Biochemist: The target is an RNase H type-1 domain-containing protein from a Bacteroidales bacterium. Its site combines an exposed strand edge, a hydrophobic helical patch and several arginines.

Target sequence: MFDYIIYTDGGYSASDNVGAAAYIILSASGGNLVKKDTFVLRNETSQRAEIKAILAAMDALPDGSKAQVITDYLYAAIGLGRLPRRKNQPDSDLLVLYRQLRKQKHLRIEFKWVRSHFGDCWNELCDSLCTEALTQIEDQII

Starting minibinder: QIVFLDGEANKELYAKILENLPEIKPLIFTPNEDEDTVTIEYKGESMIPTYEEAEELAKLIEASQ

Predicted complex (target, then binder):
Amino acid sequence: MFDYIIYTDGGYSASDNVGAAAYIILSASGGNLVKKDTFVLRNETSQRAEIKAILAAMDALPDGSKAQVITDYLYAAIGLGRLPRRKNQPDSDLLVLYRQLRKQKHLRIEFKWVRSHFGDCWNELCDSLCTEALTQIEDQII
Amino acid sequence: QIVFLDGEANKELYAKILENLPEIKPLIFTPNEDEDTVTIEYKGESMIPTYEEAEELAKLIEASQ
Repeated sequence: MFDYIIYTDGGYSASDNVGAAAYIILSASGGNLVKKDTFVLRNETSQRAEIKAILAAMDALPDGSKAQVITDYLYAAIGLGRLPRRKNQPDSDLLVLYRQLRKQKHLRIEFKWVRSHFGDCWNELCDSLCTEALTQIEDQII
Repeated sequence: QIVFLDGEANKELYAKILENLPEIKPLIFTPNEDEDTVTIEYKGESMIPTYEEAEELAKLIEASQ
């Protein structure tokens, strides 16, 4: 049984050098919102934005939590718990951080991969959180 | 009796996943951090592929989207 269900989303525009990541943490027993957050990213990639959304959610979990992360990013679902295989692998720093967070906070993480645009209302909310964050940044730039 | 634990099961589960890609049900991935492997579950059946096999499956899935 899980303590929490987590939705994440992340994206990045290389041409604008800006992106966002978001997470939503639900209680597994009642489906109630426990926490959500959004943050703006610069000097990143779409892949790293997706991973950073997951890491931020893990950092927000209580120690000892068992959580299911719902993601459409298959690479993270398959390999985020993996040891870095190549010295210059572009996401090796995030793999190290995932492992550190898991061990330090005694987390148990399962990934549930779903197709993009699956139509889930929580996934749509994560997408909206990212869009809102980017819109606010565009207003500030101008 | 010699049992080939992941080879036959992995191939059969891969085939089921690829066959159902347009309507794929959720895939479950559980990192086995101490063993540097990942457990993949689909429709209640599971396997522990090599990372090379898992990466190949990921490429096939992404190509189908």

How do they fit together?

Structural biologist: All structures and outcomes here are computational predictions, judged at the interface, rather than measurements. The binder's first strand pairs with target Phe111 and Trp113, while its second helix lies against target Leu74 and Arg82.

Biochemist: What does Pro22→Ile + Phe29→Tyr + Glu33→Leu + Glu62→Arg do?

Structural biologist: It is predicted to bind far more weakly, with no reliable pose. Tyr29 brings a hydroxyl toward the target's hydrophobic patch, and Leu33 cannot form Glu33's salt bridges to target Arg99 and Arg102. Either could hurt, but the edits cannot be separated.

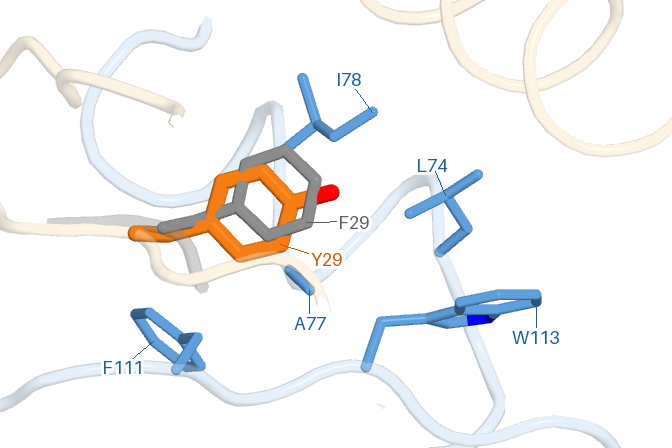
Phe29→Tyr beside target Leu74, Ile78 and Trp113, with the old side chain gray, the new one orange and target residues blue. Here and below, any dashes link polar atoms that lie close in one sampled model; the description keeps to bonds found in a majority of the models.

Biochemist: And Pro22→Leu + Pro31→Tyr + Glu33→Asn + Tyr51→Ile?

Structural biologist: Weaker binding is predicted, and the placement is again uncertain. Asn33 gives up the negative charge, while the edits at 31 and 51 reshape side chains that rested on target Gly81 and Arg82, respectively. The starting design remains the incumbent.

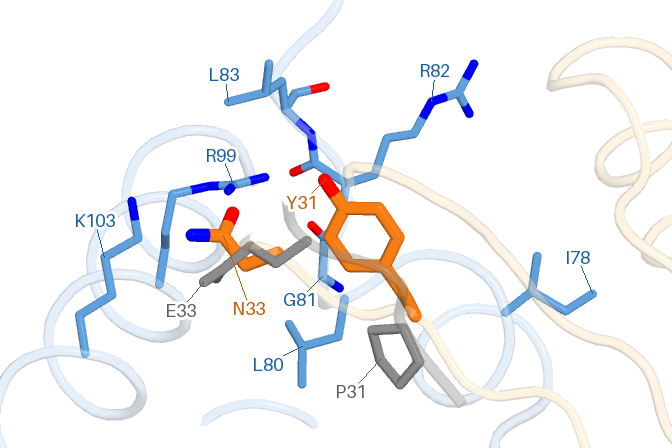
Pro31→Tyr + Glu33→Asn, overlaid on the earlier pose, near target Gly81, Arg82 and Arg99.

Biochemist: What about Pro22→Leu + Lys25→Arg + Pro26→Glu + Pro31→Gln?

Structural biologist: This is predicted to bind more tightly and becomes the incumbent. Unlike Lys25, Arg25 engages the target, pairing backbones with Arg115 and resting on Phe118. Glu26 adds a salt bridge to target Lys112. Gln31 trades contact with target Phe111 for a hydrogen bond to Tyr98, while Leu22 only grazes the target. Replacing prolines, which lack a backbone NH, may also suit the strand, but no edit earns individual credit.

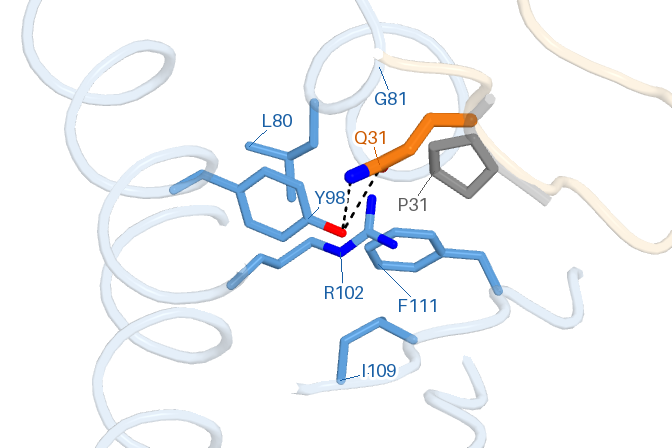
Pro31→Gln near target Gly81, Tyr98 and Phe111.

Biochemist: From that incumbent, how does Gln31→Met fare?

Structural biologist: It is predicted to bind about equally well, so Gln31 stays. Methionine cannot keep the hydrogen bond to target Tyr98 and leans on Arg102 instead. Binder Glu35 gains salt bridges to target Arg99 and Arg102, perhaps compensating.

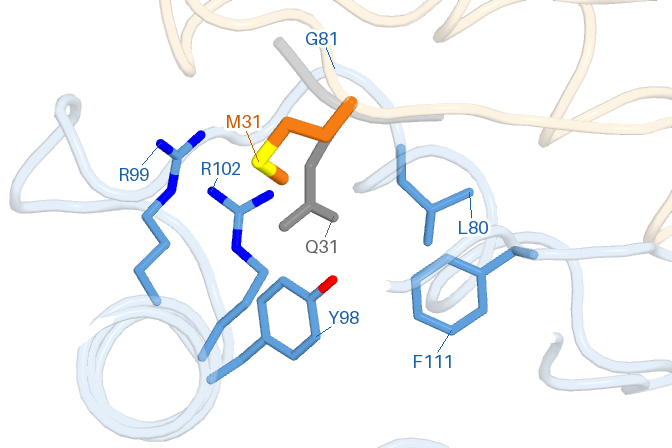
Gln31→Met near target Gly81, Tyr98 and Arg102.

Biochemist: Asp36→Glu, in the binder's second strand?

Structural biologist: Predicted binding is essentially unchanged, and Asp36 stays. The longer acid loses the hydrogen bond to target Leu83's backbone and the salt bridge to Arg85. Binder Glu35 picks up target Arg99 and Lys103, suggesting that these charge pairs can stand in for one another.

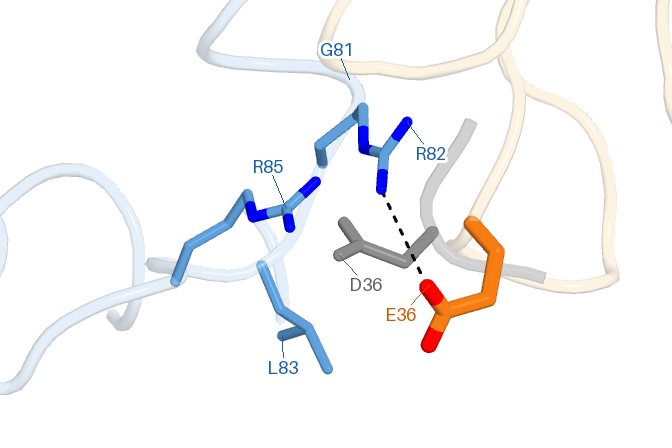
Asp36→Glu beside target Leu83 and Arg85.

Biochemist: What happens with Leu27→Glu?

Structural biologist: The variant is predicted to bind much more weakly. Leu27 pairs backbones with target Trp113 and packs against it. With glutamate no dependable pose emerges, plausibly because a charge is costly against that aromatic surface.

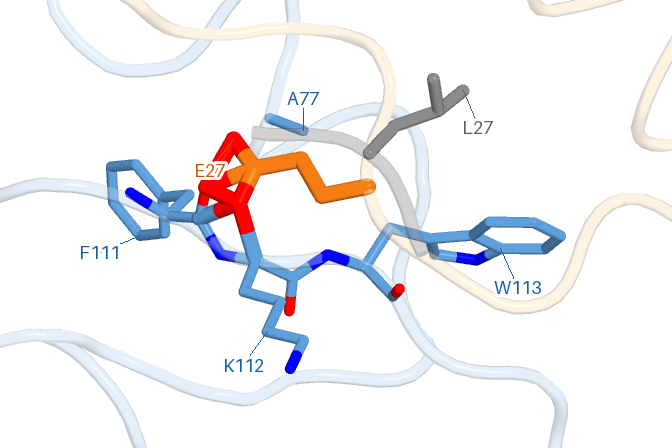
Leu27→Glu beside target Lys112 and Trp113.

Biochemist: And Ile24→Asp, in the loop before that strand?

Structural biologist: Far weaker binding is expected, with no settled pose. Ile24's backbone hydrogen-bonds to target Arg115. An acid might seem suited to that neighbor, but isoleucine's hydrophobic bulk may be what holds the loop in place.

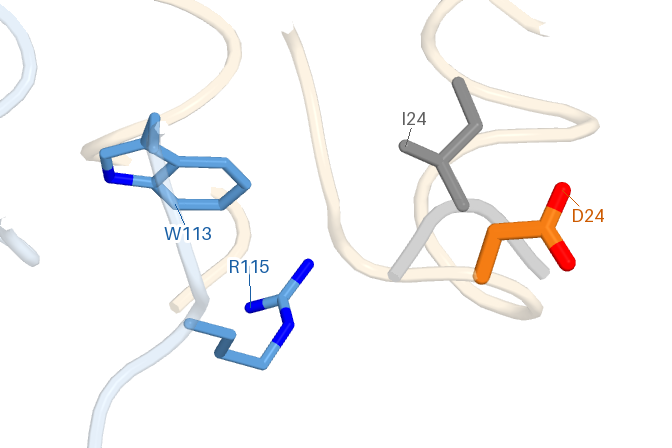
Ile24→Asp near target Trp113 and Arg115.

Biochemist: How about Tyr51→Val, in the second helix?

Structural biologist: It is predicted to bind more weakly. Tyrosine lies against target Ile78 and Arg82, whereas valine only brushes Arg82, probably for lack of reach. Binder Asp36 also loses its hydrogen bond to target Leu83.

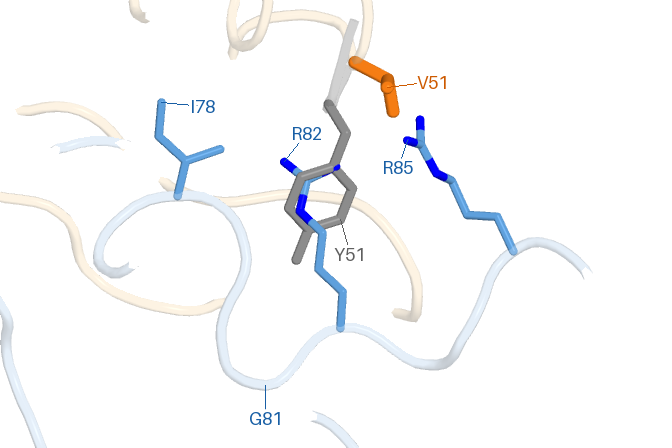
Tyr51→Val near target Ile78 and Arg82.

Biochemist: Leu21→Gln, in the first helix?

Structural biologist: Weaker binding is the prediction. The backbone hydrogen bond to target Arg115 survives, so local contacts don't explain it. Binder Asp36 loses its bonds to target Leu83 and Arg85, hinting at an indirect effect.

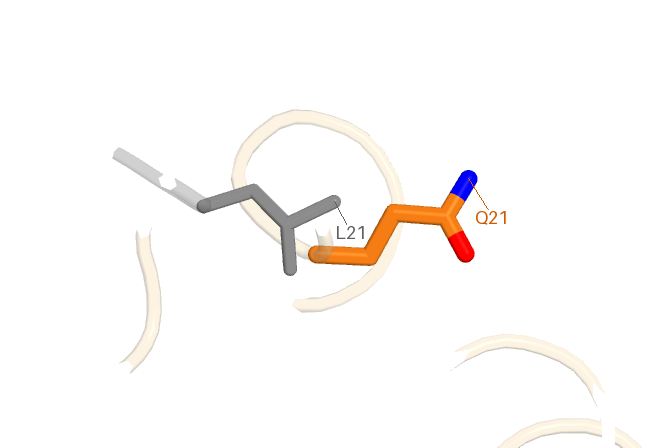
Leu21→Gln, with no target residue near enough to draw.

Biochemist: What does Leu27→Tyr give?

Structural biologist: It is predicted to bind far more weakly, and cannot be placed reliably. Since both glutamate and tyrosine fare badly here, the space against target Trp113 probably calls for leucine's size as well as its nonpolar character.

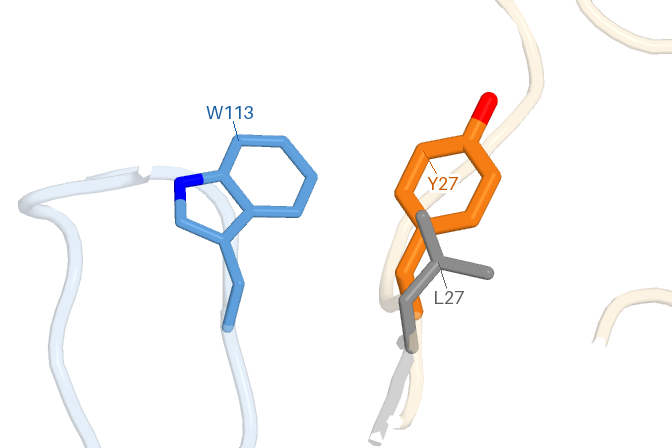
Leu27→Tyr beside target Trp113.

Biochemist: And Arg25→Glu + Phe29→Tyr + Glu33→Val + Asp36→Asn?

Structural biologist: That combination is expected to bind more weakly. Backbone pairing persists, but Glu25 exchanges packing on target Phe118 for a hydrogen bond to His117, and Tyr29 loses contact with target Trp113. Val33 and Asn36 forfeit salt bridges to target Arg102 and Arg85. Any of these losses could contribute.

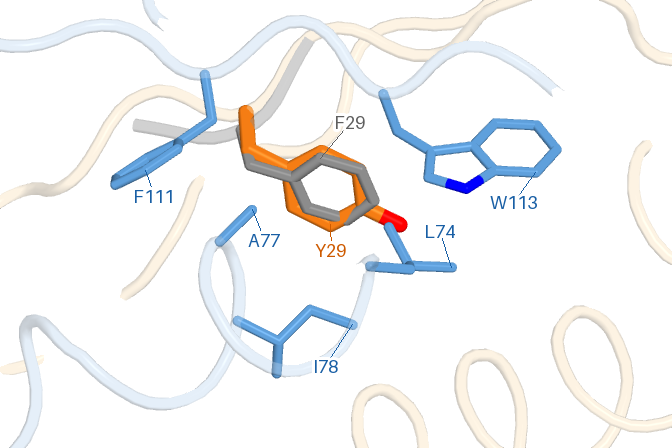
Phe29→Tyr among target Leu74, Ala77, Ile78 and Trp113.

Biochemist: What about Phe29→Met + Gln31→Val + Glu55→Trp + Ser64→Trp?

Structural biologist: Predicted binding is much weaker. Met29 keeps target Leu74 and Ile78 but misses Ala77 and Trp113. Val31 and Trp64 lose hydrogen bonds to target Tyr98 and Arg115, and Trp55 swaps the salt bridge with target Arg82 for packing on Tyr75. The added hydrophobic surface apparently cannot offset all that.

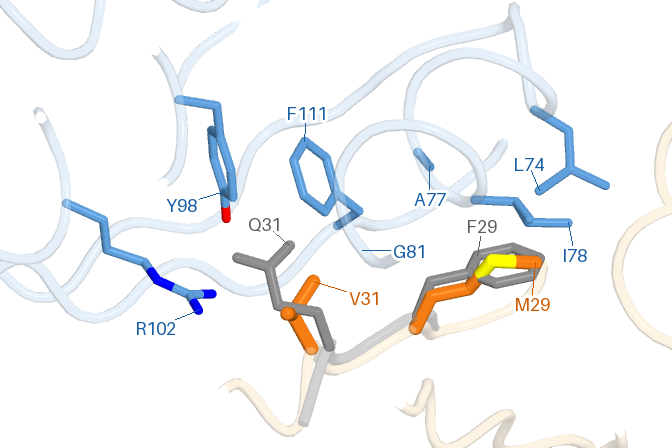
Gln31→Val + Phe29→Met near target Leu74, Ile78, Tyr98 and Phe111.

Biochemist: Leu21→Tyr + Phe29→Tyr + Tyr51→Gly + Gln65→Met?

Structural biologist: This is predicted to bind far more weakly, without a trustworthy pose. Glycine removes the ring covering target Ile78 and Arg82 and tends to loosen helices. That fits the valine result, though the other edits may share the blame.

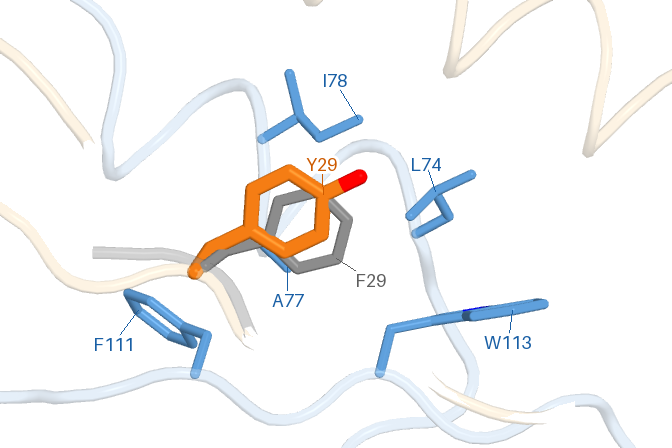
Phe29→Tyr near target Ala77, Phe111 and Trp113.

Biochemist: How does Ile28→Leu + Glu33→Gln + Glu55→Lys + Glu62→Asp fare?

Structural biologist: Much weaker binding is predicted. Leu28 shifts from target Glu110 to Lys112, and the other edited residues lose steady contact. The salt bridges from positions 33 and 55 to target Arg102 and Arg82 disappear, as does packing on Tyr75. Making the binder less acidic plausibly suits this basic surface poorly.

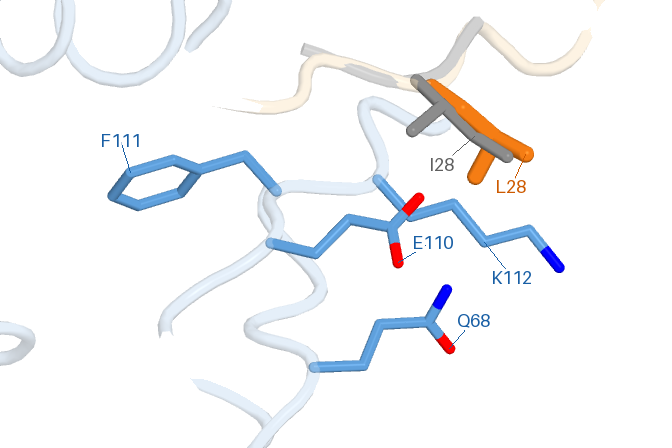
Ile28→Leu beside target Glu110 and Lys112.

Biochemist: And Leu21→Gln + Ile24→Gln + Ala58→Leu + Lys59→Met?

Structural biologist: It is expected to bind far more weakly, with no convincing pose. Ala58 sits against target Leu74 and Tyr75, where leucine might crowd the fit. However, Gln21 already weakened predicted binding alone, and Gln24 makes another hydrophobic position polar.

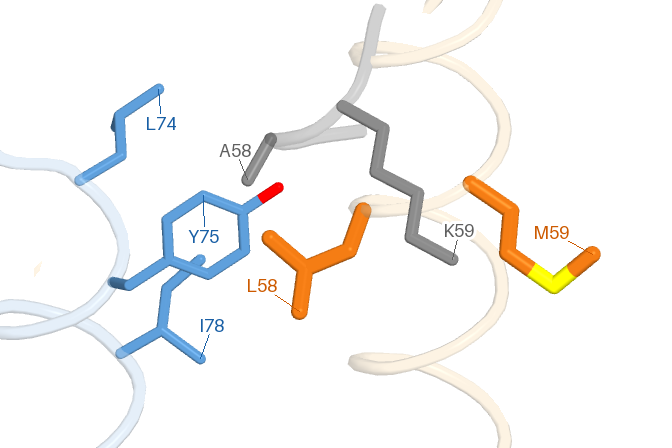
Ala58→Leu + Lys59→Met, overlaid on the earlier pose, near target Leu74, Tyr75 and Ile78.

Biochemist: What does Glu52→Asp do?

Structural biologist: It is predicted to bind far more tightly and becomes the incumbent. Glu52 had no lasting contact, but Asp52 forms salt bridges with target Arg82 and Arg85. The shorter side chain presumably positions its charge better. Binder Gln31 also settles against target Ile78 and Gly79 and hydrogen-bonds to Ala76's backbone, although binder Asp36 releases target Leu83 and Arg85.

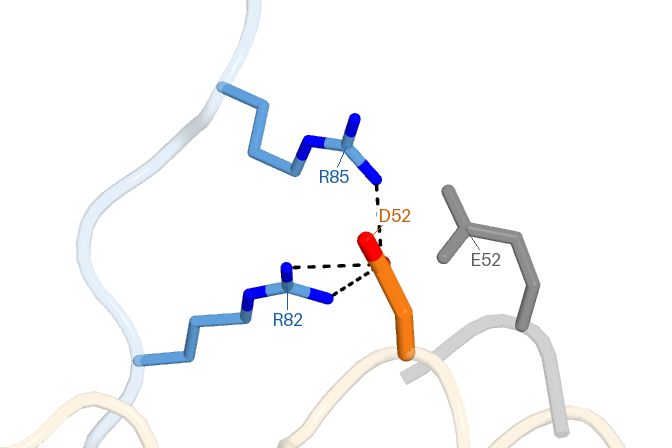
Glu52→Asp beside target Arg82 and Arg85.

Biochemist: And Thr30→Arg on that incumbent?

Structural biologist: Predicted binding becomes much weaker. Threonine hardly reaches target Glu110, and arginine packs against it without forming a salt bridge. Binder Gln31 loses its hold on target Ala76, Ala77 and Ile78, so replacing the strand-favoring threonine may disturb its neighbor.

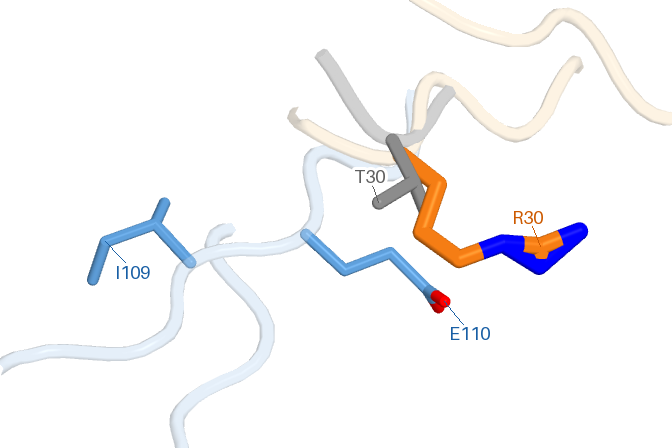
Thr30→Arg near target Ile109 and Glu110.

Biochemist: Which design is best overall?

Structural biologist: The one carrying Pro22→Leu + Lys25→Arg + Pro26→Glu + Pro31→Gln + Glu52→Asp. It is predicted to bind far more tightly than the start, with a confidently modelled interface.

Final sequence: QIVFLDGEANKELYAKILENLLEIRELIFTQNEDEDTVTIEYKGESMIPTYDEAEELAKLIEASQ

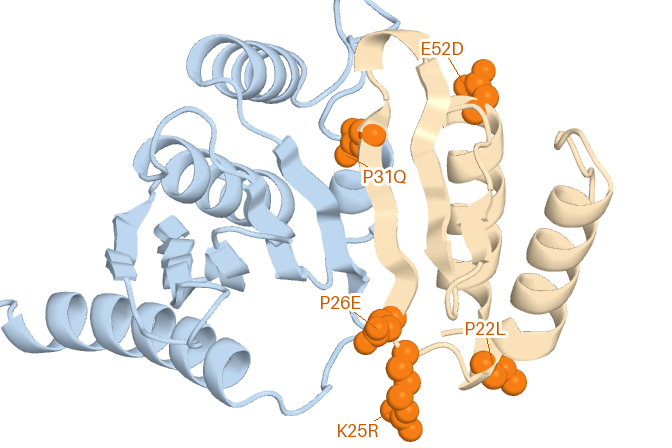
The final complex, with the target pale blue, the binder pale orange and side chains that differ from the start as orange spheres.

Biochemist: So what does this target want?

Structural biologist: The predictions favor a strand paired with target Phe111 and Trp113, with binder Leu27 against Trp113 and Phe29 on the hydrophobic patch, though Phe29 was never edited alone. Binder Arg25 and Glu26 extend the contact, and Gln31 hydrogen-bonds to the target's backbone. The binder's second helix supplies Tyr51's ring over target Ile78 and Arg82, and a small Ala58 against Leu74.

The target's arginines favor well-placed acids, most clearly binder Asp52, with support from Glu33 and Glu55. The predictions argue against polar replacements for binder Leu21 or Ile24, charge or extra bulk at 27, arginine at 30, a small side chain at 51, and stripping away the acids that face those arginines.